Designing a minibinder against Spermatogenesis associated 6-like protein

The surface this binder covers is built mostly from beta strands and the loops beside them. It mixes exposed tyrosines, a tryptophan and other nonpolar side chains with several acidic residues and an arginine. It belongs to isoform 2 of Spermatogenesis associated 6-like protein, from Boreoeutheria. Every structure and binding effect described here is computed, and none has been measured.

Target sequence: MPLEVVVELQIRAISCPGVFLPGKQDVYLGVYLMNQYLETNSFPSAFPIMIQESMRFEKVFESAVDPGAVVDLLESFLARFELIQLVPPVWDELAYYEENTRDFLFPEPKLTPSHPRRCREVLMKTALGFPGIAPKIEFSTRTAIRECVFLHRNRFLVDSKSWLL

Starting binder, a 71-residue minibinder: QSFFDLDSYEQEMLLSLIRRMKRYLPYRGGDEEAYQEQLLDDARESLRRHGRLDKFSDEAIRYAIRLVLNE

In silico complex, binder last:
């Protein structure tokens, strides 16, 4: 039974208090998730970078038997943020964050949550020579797993977080 | 090491890099080989700055350039 994973990613901002980037060229966030690579628009190279953009990632798992099997498979997929400054014509990575996609989409609950459940923050790892403390990305995800309409008669489609395992 | 030996992230990141470079400096006619060599040089420098040049042969980058230019 083919199953489709759909992820809606909302990127709010990248903050880095007290850090001033020496390069003046615009920056953007590259996002790799489920074998797709998407980019935000470009923004001035000044923290906080107020992105406020949404992205949609989709992947069909043709041989998955149930949603639990899909979640297990996601552990083998990379999730990655990368903060890029484009110094035309070259590309310069300032910082990144990476994690397997299972843990990225279904993080362990915090003992003392500091944000609404949908909104999270992660610290990026900095490139050599980055001029200060690590930047932080504020974002949220919504994930749905559903039967693929094109390969099987769909008994129902559910647009709900209750499909999360 | 060919383009197909790269993992999925490396392939997709490289294609995205070349697409962005093409947007900044589109082909305007003339010597197409020189244009492709400029893209190769710029991609190599970008990958060098990220400490990743060793993972990408010139052959893999040239293949990616051809893929993007044929889109």
């Amino acid at each position: 039974m083919p199953l489709e994973v759909v992820v809606e990613l909302q990127i709010r901002a990248i903050s880095c208090p007290g850090v001033f980037l020496p390069g003046k060229q615009d920056v953007y966030l590259g996002v790799y998730l489920m074998n797709q690579y998407l980019e935000t628009n470009s923004f001035p190279s000044a923290f906080p970078i107020m992105i406020q953009e949404s992205m949609r990632f989709e992947k069909v798992f043709e041989s998955a038997v149930d949603p639990g099997a899909v979640v297990d498979l996601l552990e083998s997929f990379l999730a990655r943020f990368e903060l890029i400054q484009l110094v035309p014509p070259v590309w310069d990575e300032l910082a990144y964050y990476e994690e397997n996609t299972r843990d990225f989409l279904f993080p362990e609950p915090k003992l003392t949550p500091s944000h609404p459940r949908r909104c999270r923050e992660v610290l990026m790892k900095t490139a050599l020579g980055f001029p200060g403390i690590a930047p932080k990305i504020e974002f949220s995800t919504r994930t749905a797993i559903r039967e693929c309409v094109f390969l099987h008669r769909n008994r129902f489609l559910v647009d709900s977080k209750s499909w999360l395992l | 090491q060919s383009f197909f030996d790269l993992d999925s992230y490396e392939q997709e990141m490289l294609l995205s890099l070349i697409r962005r470079m093409k947007r900044y400096l589109p082909y305007r006619g003339g010597d197409e080989e020189a244009y492709q060599e400029q893209l190769l040089d710029d991609a190599r420098e970008s990958l060098r700055r990220h400490g990743r040049l060793d993972k990408f042969s010139d052959e893999a980058i040239r293949y990616a350039i051809r893929l993007v230019l044929n889109e």

The binder's first helix runs across the target's Y32, Y37, E39 and Y28, while its second lies along the target's stretch from P89 to E93. Each variant is built on, and compared with, the best design so far, which we call the template. Substitutions always refer to the binder.

The first variant, H50D, is predicted to outperform the starting design. The histidine, on the second helix, packs against the target's W91, D92 and E93 and hydrogen bonds to the backbone of W91 and E93. Aspartate keeps only the E93 contacts and puts a negative charge near the target's D92, so the contacts do not readily explain the gain. A smaller polar side chain may simply fit better. H50D is carried forward.

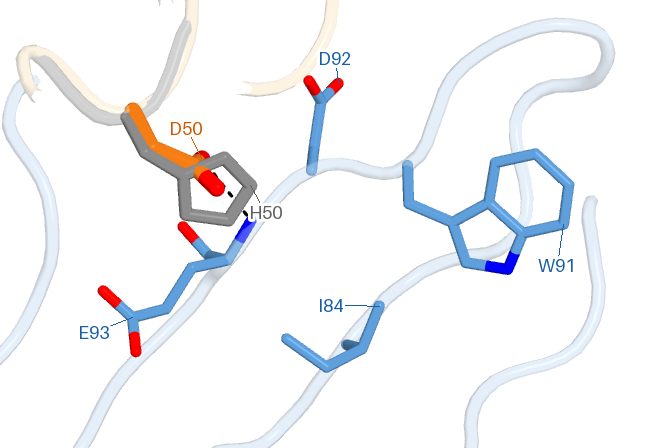
H50D beside the target's W91, D92 and E93, with the old side chain in gray, the new one in orange and target residues in blue. These views use one predicted model apiece and draw its polar contacts as dashes; only those that persist from model to model count as bonds in the text.

With S8V, binding is expected to fall sharply relative to the template. The serine, early in the first helix, hydrogen bonds to the target's Y32 and N35. Valine has no hydroxyl to do that, and its branched shape is less comfortable in a helix. Either could be why the variant has no reliable modelled position on the target. The serine stays.

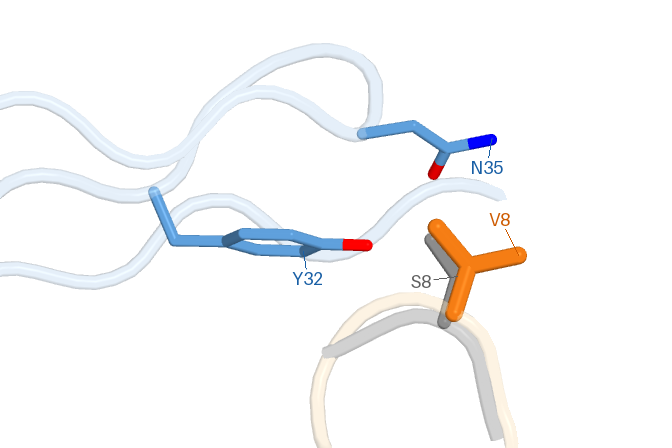
S8V overlaid on the template's pose, near the target's Y32 and N35.

R52A is predicted to weaken binding greatly. The arginine sits in the loop after the second helix, where it forms salt bridges with the target's E82 and E93 despite lying near the positive R80. Alanine offers neither reach nor charge, and no dependable complex emerges. This acidic patch seems to favor a positive partner, and the template keeps its arginine.

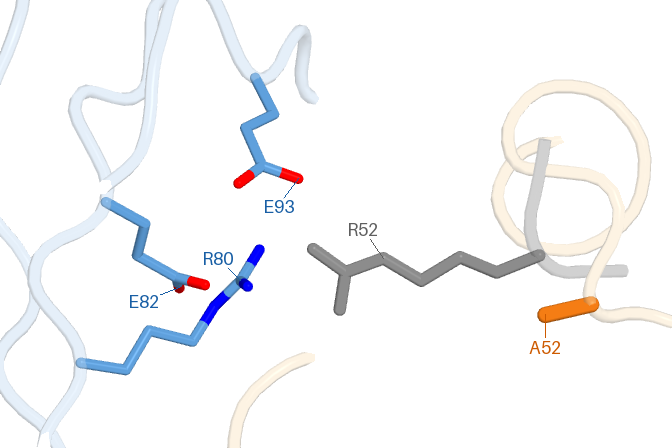
R52A with the target's R80, E82 and E93.

When it comes to Y9Q with M21L, predicted binding gets much worse. Both sit on the first helix. The binder's Y9 packs against the target's Y32, L78, R80 and E82 and hydrogen bonds to all but L78, while the binder's M21 rests on the target's W91. How the altered binder would dock is uncertain. Losing so well connected a ring is the obvious suspect, but this pair cannot separate the two effects, and both substitutions are dropped.

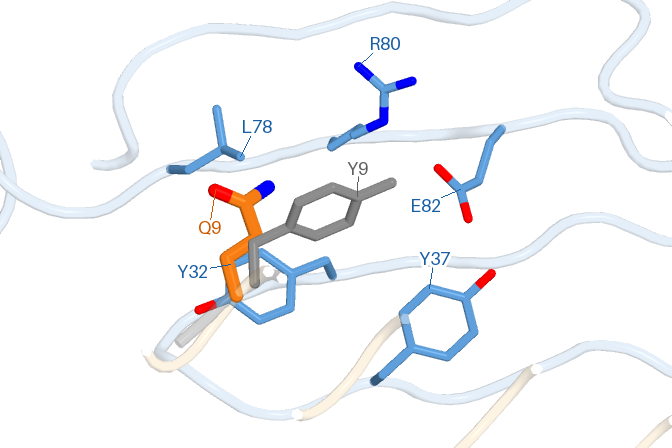
Y9Q superimposed on the template's pose, among the target's Y32, Y37, L78, R80 and E82.

S8N with L17G appears to improve modelled binding by a wide margin. Asparagine at position 8 keeps the hydrogen bond to the target's Y32 and packs against N35, preserving a polar character that valine lacks. Glycine at 17 gives up nearly all of the leucine's contact with the target's W91, while the binder's L47 now packs on that ring. Removing bulk may let the helices settle differently around it, though glycine usually costs helix stability. Neither substitution can take the credit alone, and both enter the template.

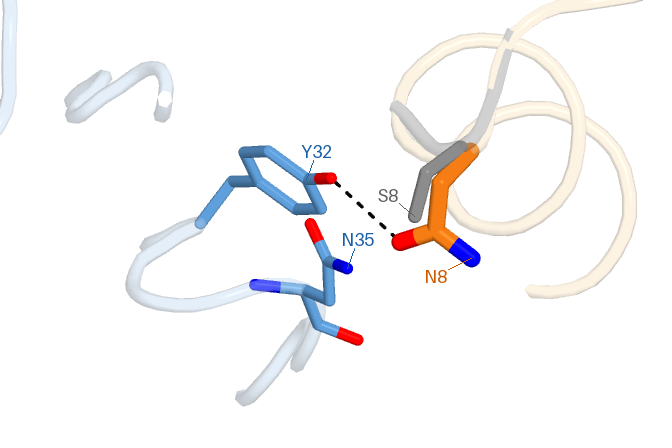
S8N next to the target's Y32 and N35.

Here is the deal with D50N: it is predicted to bind the target better. In the template, the aspartate hydrogen bonds to the target's W91 and the backbone of E93, but lies close to the negative charges of D92 and E93. Asparagine is about the same size, is neutral, and hydrogen bonds to the backbone of both W91 and E93. Relief of repulsion is a plausible reason, even though the binder loses its L47 packing on the target's W91 and its R52 salt bridge to E93. D50N is carried forward.

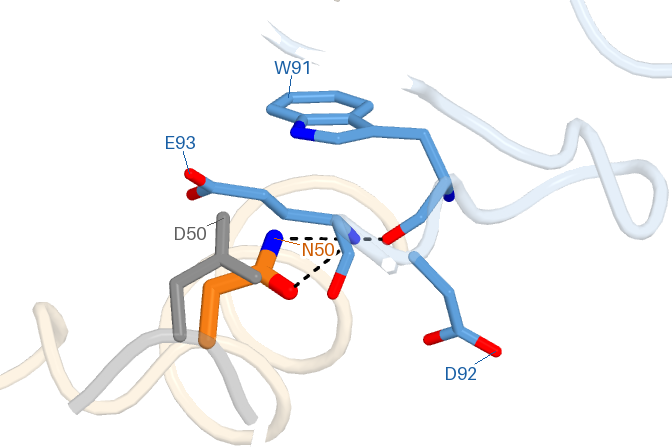
D50N alongside the target's W91, D92 and E93.

M13R is predicted to underperform the template. The methionine, in the middle of the first helix, only grazes the target's Y37, E82 and W91. Arginine packs against both rings and forms a salt bridge with E82, so the contacts alone would suggest a gain. Perhaps confining a large charged group here costs more than those contacts repay. The methionine stays.

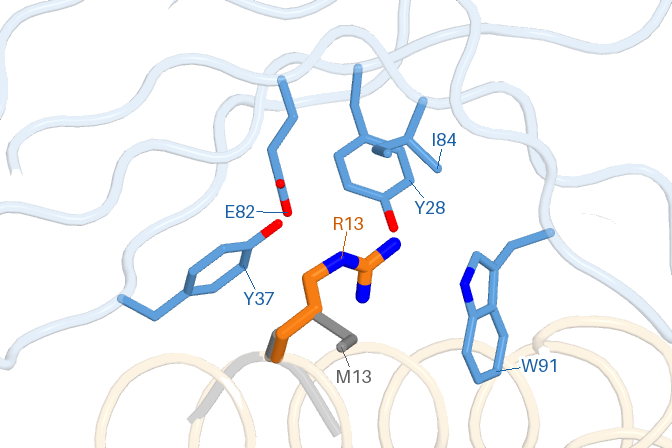
M13R among the target's Y28, Y37, E82, I84 and W91.

With R20H and A43T together, binding is expected to stay about level. The binder's R20 packs on the target's Y28 and L86, forms a salt bridge with E39 and hydrogen bonds to S42. Histidine keeps that packing and hydrogen bonds to Y28 and E39 instead. On the second helix, threonine at 43 turns a faint contact with the target's W91 into real packing. The changes may each be neutral or may cancel, and neither is kept.

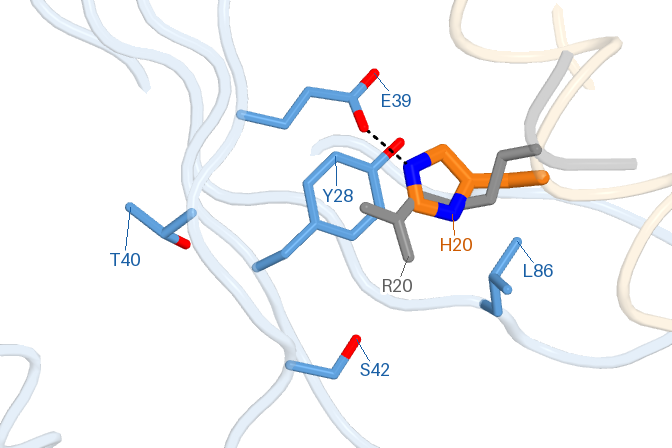
R20H with the target's Y28, E39, T40, S42 and L86.

Y9Q on its own is predicted to weaken binding severely. Glutamine still packs against the target's Y32 and L78 and reaches N35, but the tyrosine's hydrogen bonds disappear, along with its packing on R80 and E82. This substitution is therefore damaging without M21L. The site probably needs both a broad ring and a hydroxyl that reaches the charged pair, so the tyrosine remains.

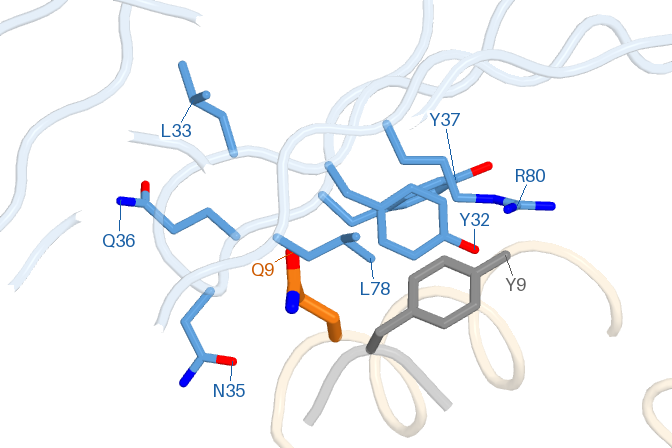
Y9Q near the target's Y32, N35, Y37, L78 and R80.

As for E12L, predicted binding stays roughly where it was. The glutamate, on the first helix, packs on the target's Y32. Leucine does that too and adds Q36 and Y37, while the binder's N50 loses its hydrogen bond to the backbone of the target's W91. The wider nonpolar contact brings no net benefit, and the template is unchanged.

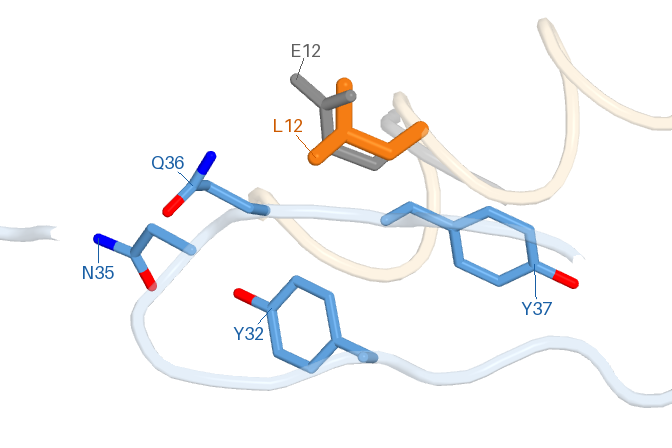
E12L beside the target's Y32, N35, Q36 and Y37.

Y24S with R52K appears to have little effect on computed binding. Serine at 24, on the first helix, gives up most of the tyrosine's packing against the target's L86 and P88. Lysine at 52 stays near the target's R80 and forms a salt bridge with E93, which the arginine lacks in this template. The tyrosine may be dispensable, or the lysine may make up for its loss. Neither is adopted.

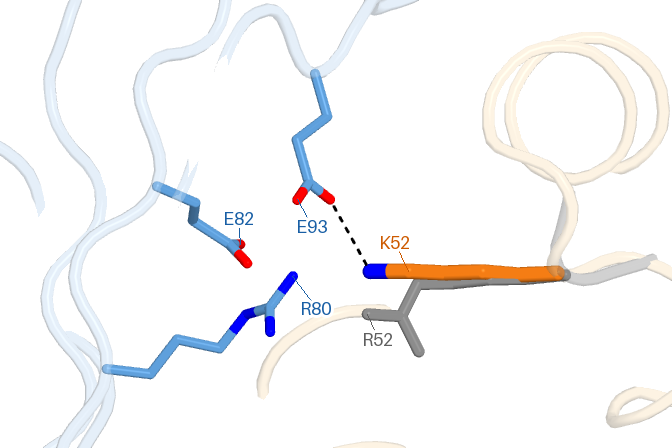
R52K with the target's R80, E82 and E93.

The story with D42N is that it is predicted to bind about as well as the template. Aspartate and asparagine both pack against the target's P89 from the second helix. A proline ring has no charge to pair with, which may explain the indifference. The aspartate stays.

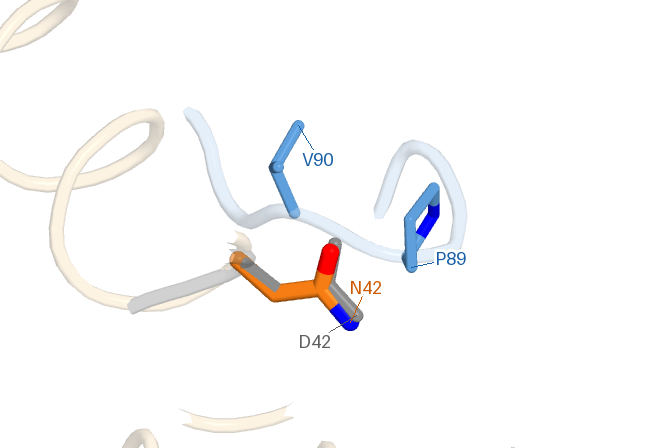
D42N next to the target's P89 and V90.

E33A with D42N is predicted to match the template. Position 33, also on the second helix, makes no lasting contact with the target as either glutamate or alanine, and asparagine at 42 again rests on the target's P89. Removing two negative charges that have no partners across the interface seems to gain nothing, so the pair is left out.

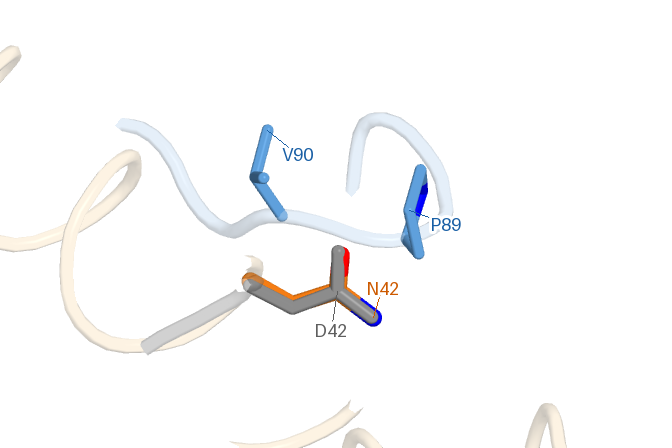
D42N by the target's P89 and V90, in the variant that also carries E33A.

Once D42N is combined with R52K, binding is expected to remain about the same. The contact with the target's P89 persists, and lysine again pairs with the target's E93. Since D42N is neutral alone, lysine looks like an even trade for arginine. Set beside R52A, this suggests that a long, positive side chain matters more than any particular salt bridge. The template stands.

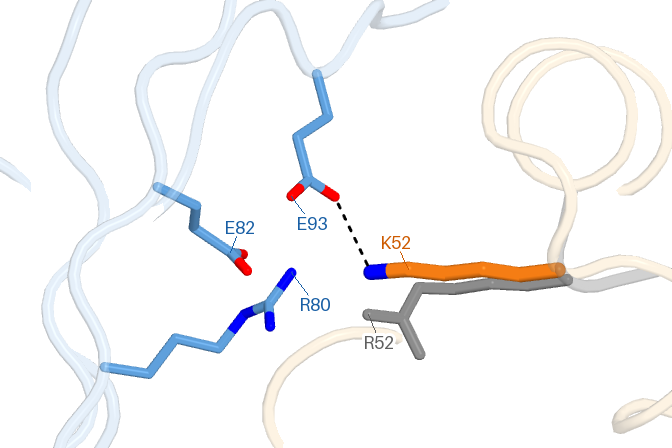
R52K near the target's R80, E82 and E93, in the variant that also carries D42N.

L47R is predicted to weaken binding substantially. The leucine, on the second helix, only brushes the target's W91, and the arginine finds no stable partner on the target. The binder's N50 also loses its hydrogen bond to the backbone of the target's E93. So little direct contact hardly explains so large a drop. The leucine may help hold the binder's helices together, a job poorly suited to a charged side chain, and it is retained.

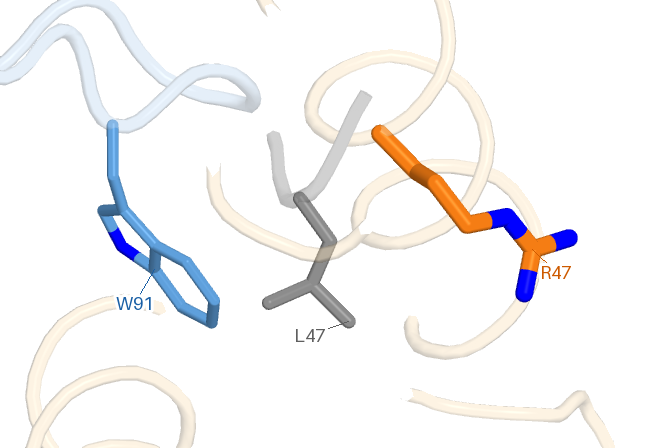
L47R and the target's W91.

Turning to E12K, predicted binding holds about steady. Lysine keeps the glutamate's packing on the target's Y32, adds Y37 and hydrogen bonds to the backbone of N35. Negative, nonpolar and positive side chains all fare alike here, perhaps because each can lay a few carbons against the tyrosine. The glutamate stays.

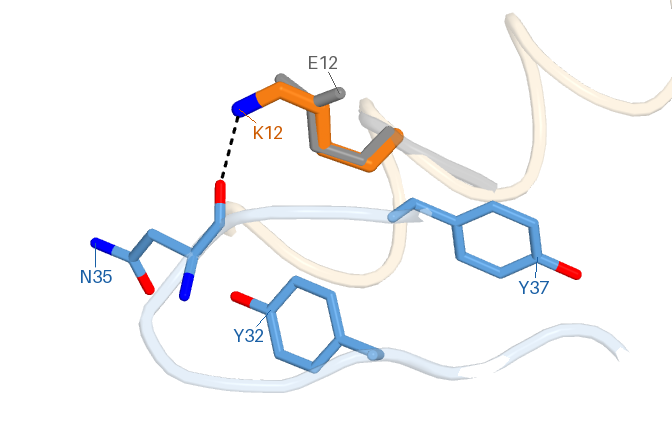
E12K beside the target's Y32, N35 and Y37.

L14I appears to leave modelled binding essentially unchanged. Leucine, on the first helix, makes marginal contact with the target's W91, and isoleucine packs against it more fully. The two are alike in size and hydrophobicity, and the extra contact brings no clear advantage, so it is not kept.

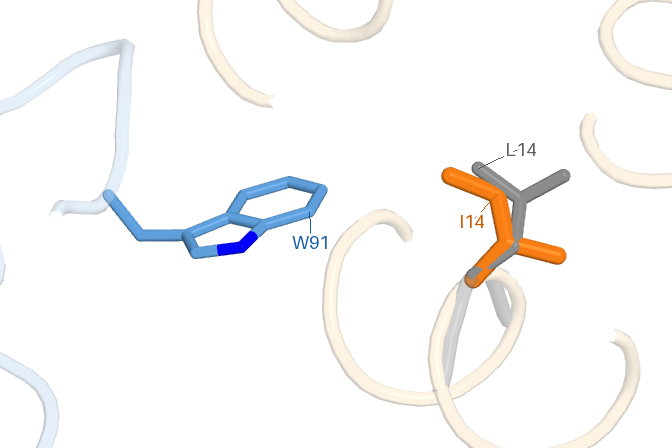
L14I and the target's W91.

The best design overall is the template that emerges from D50N. It differs from the start by S8N, L17G and H50N, is predicted to bind far better, and has a confidently modelled interface.

Final binder: QSFFDLDNYEQEMLLSGIRRMKRYLPYRGGDEEAYQEQLLDDARESLRRNGRLDKFSDEAIRYAIRLVLNE

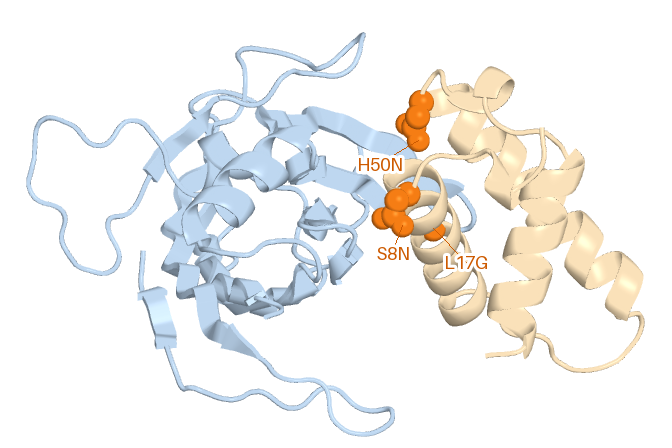
The final complex, with the target in pale blue, the binder in pale orange and the side chains that differ from the start as orange spheres.

For this target, the predictions favor a tyrosine at binder position 9, spanning the target's Y32, L78, R80 and E82, with a small hydrogen-bonding residue at 8 facing Y32 and N35. Asparagine at 8 does best in combination with glycine at 17. Along the target's W91 to E93, they favor a compact, neutral asparagine at binder position 50 that bonds to the backbone, with arginine or lysine at 52. The binder's S16, R20 and R23 also engage the target's E39, and its S46 and R49 engage W91 and D92, though whether each is required remains open.

Binder positions 12, 33 and 42 tolerate the changes tried, as does isoleucine at 14. The predictions argue against valine at 8, glutamine at 9, alanine at 52, and arginine in place of the nonpolar residues at 13 and 47 near the target's W91. Extra contacts alone do not reliably improve predicted binding here, and what seems to count is side chains whose size, charge and hydrogen bonding suit their surroundings.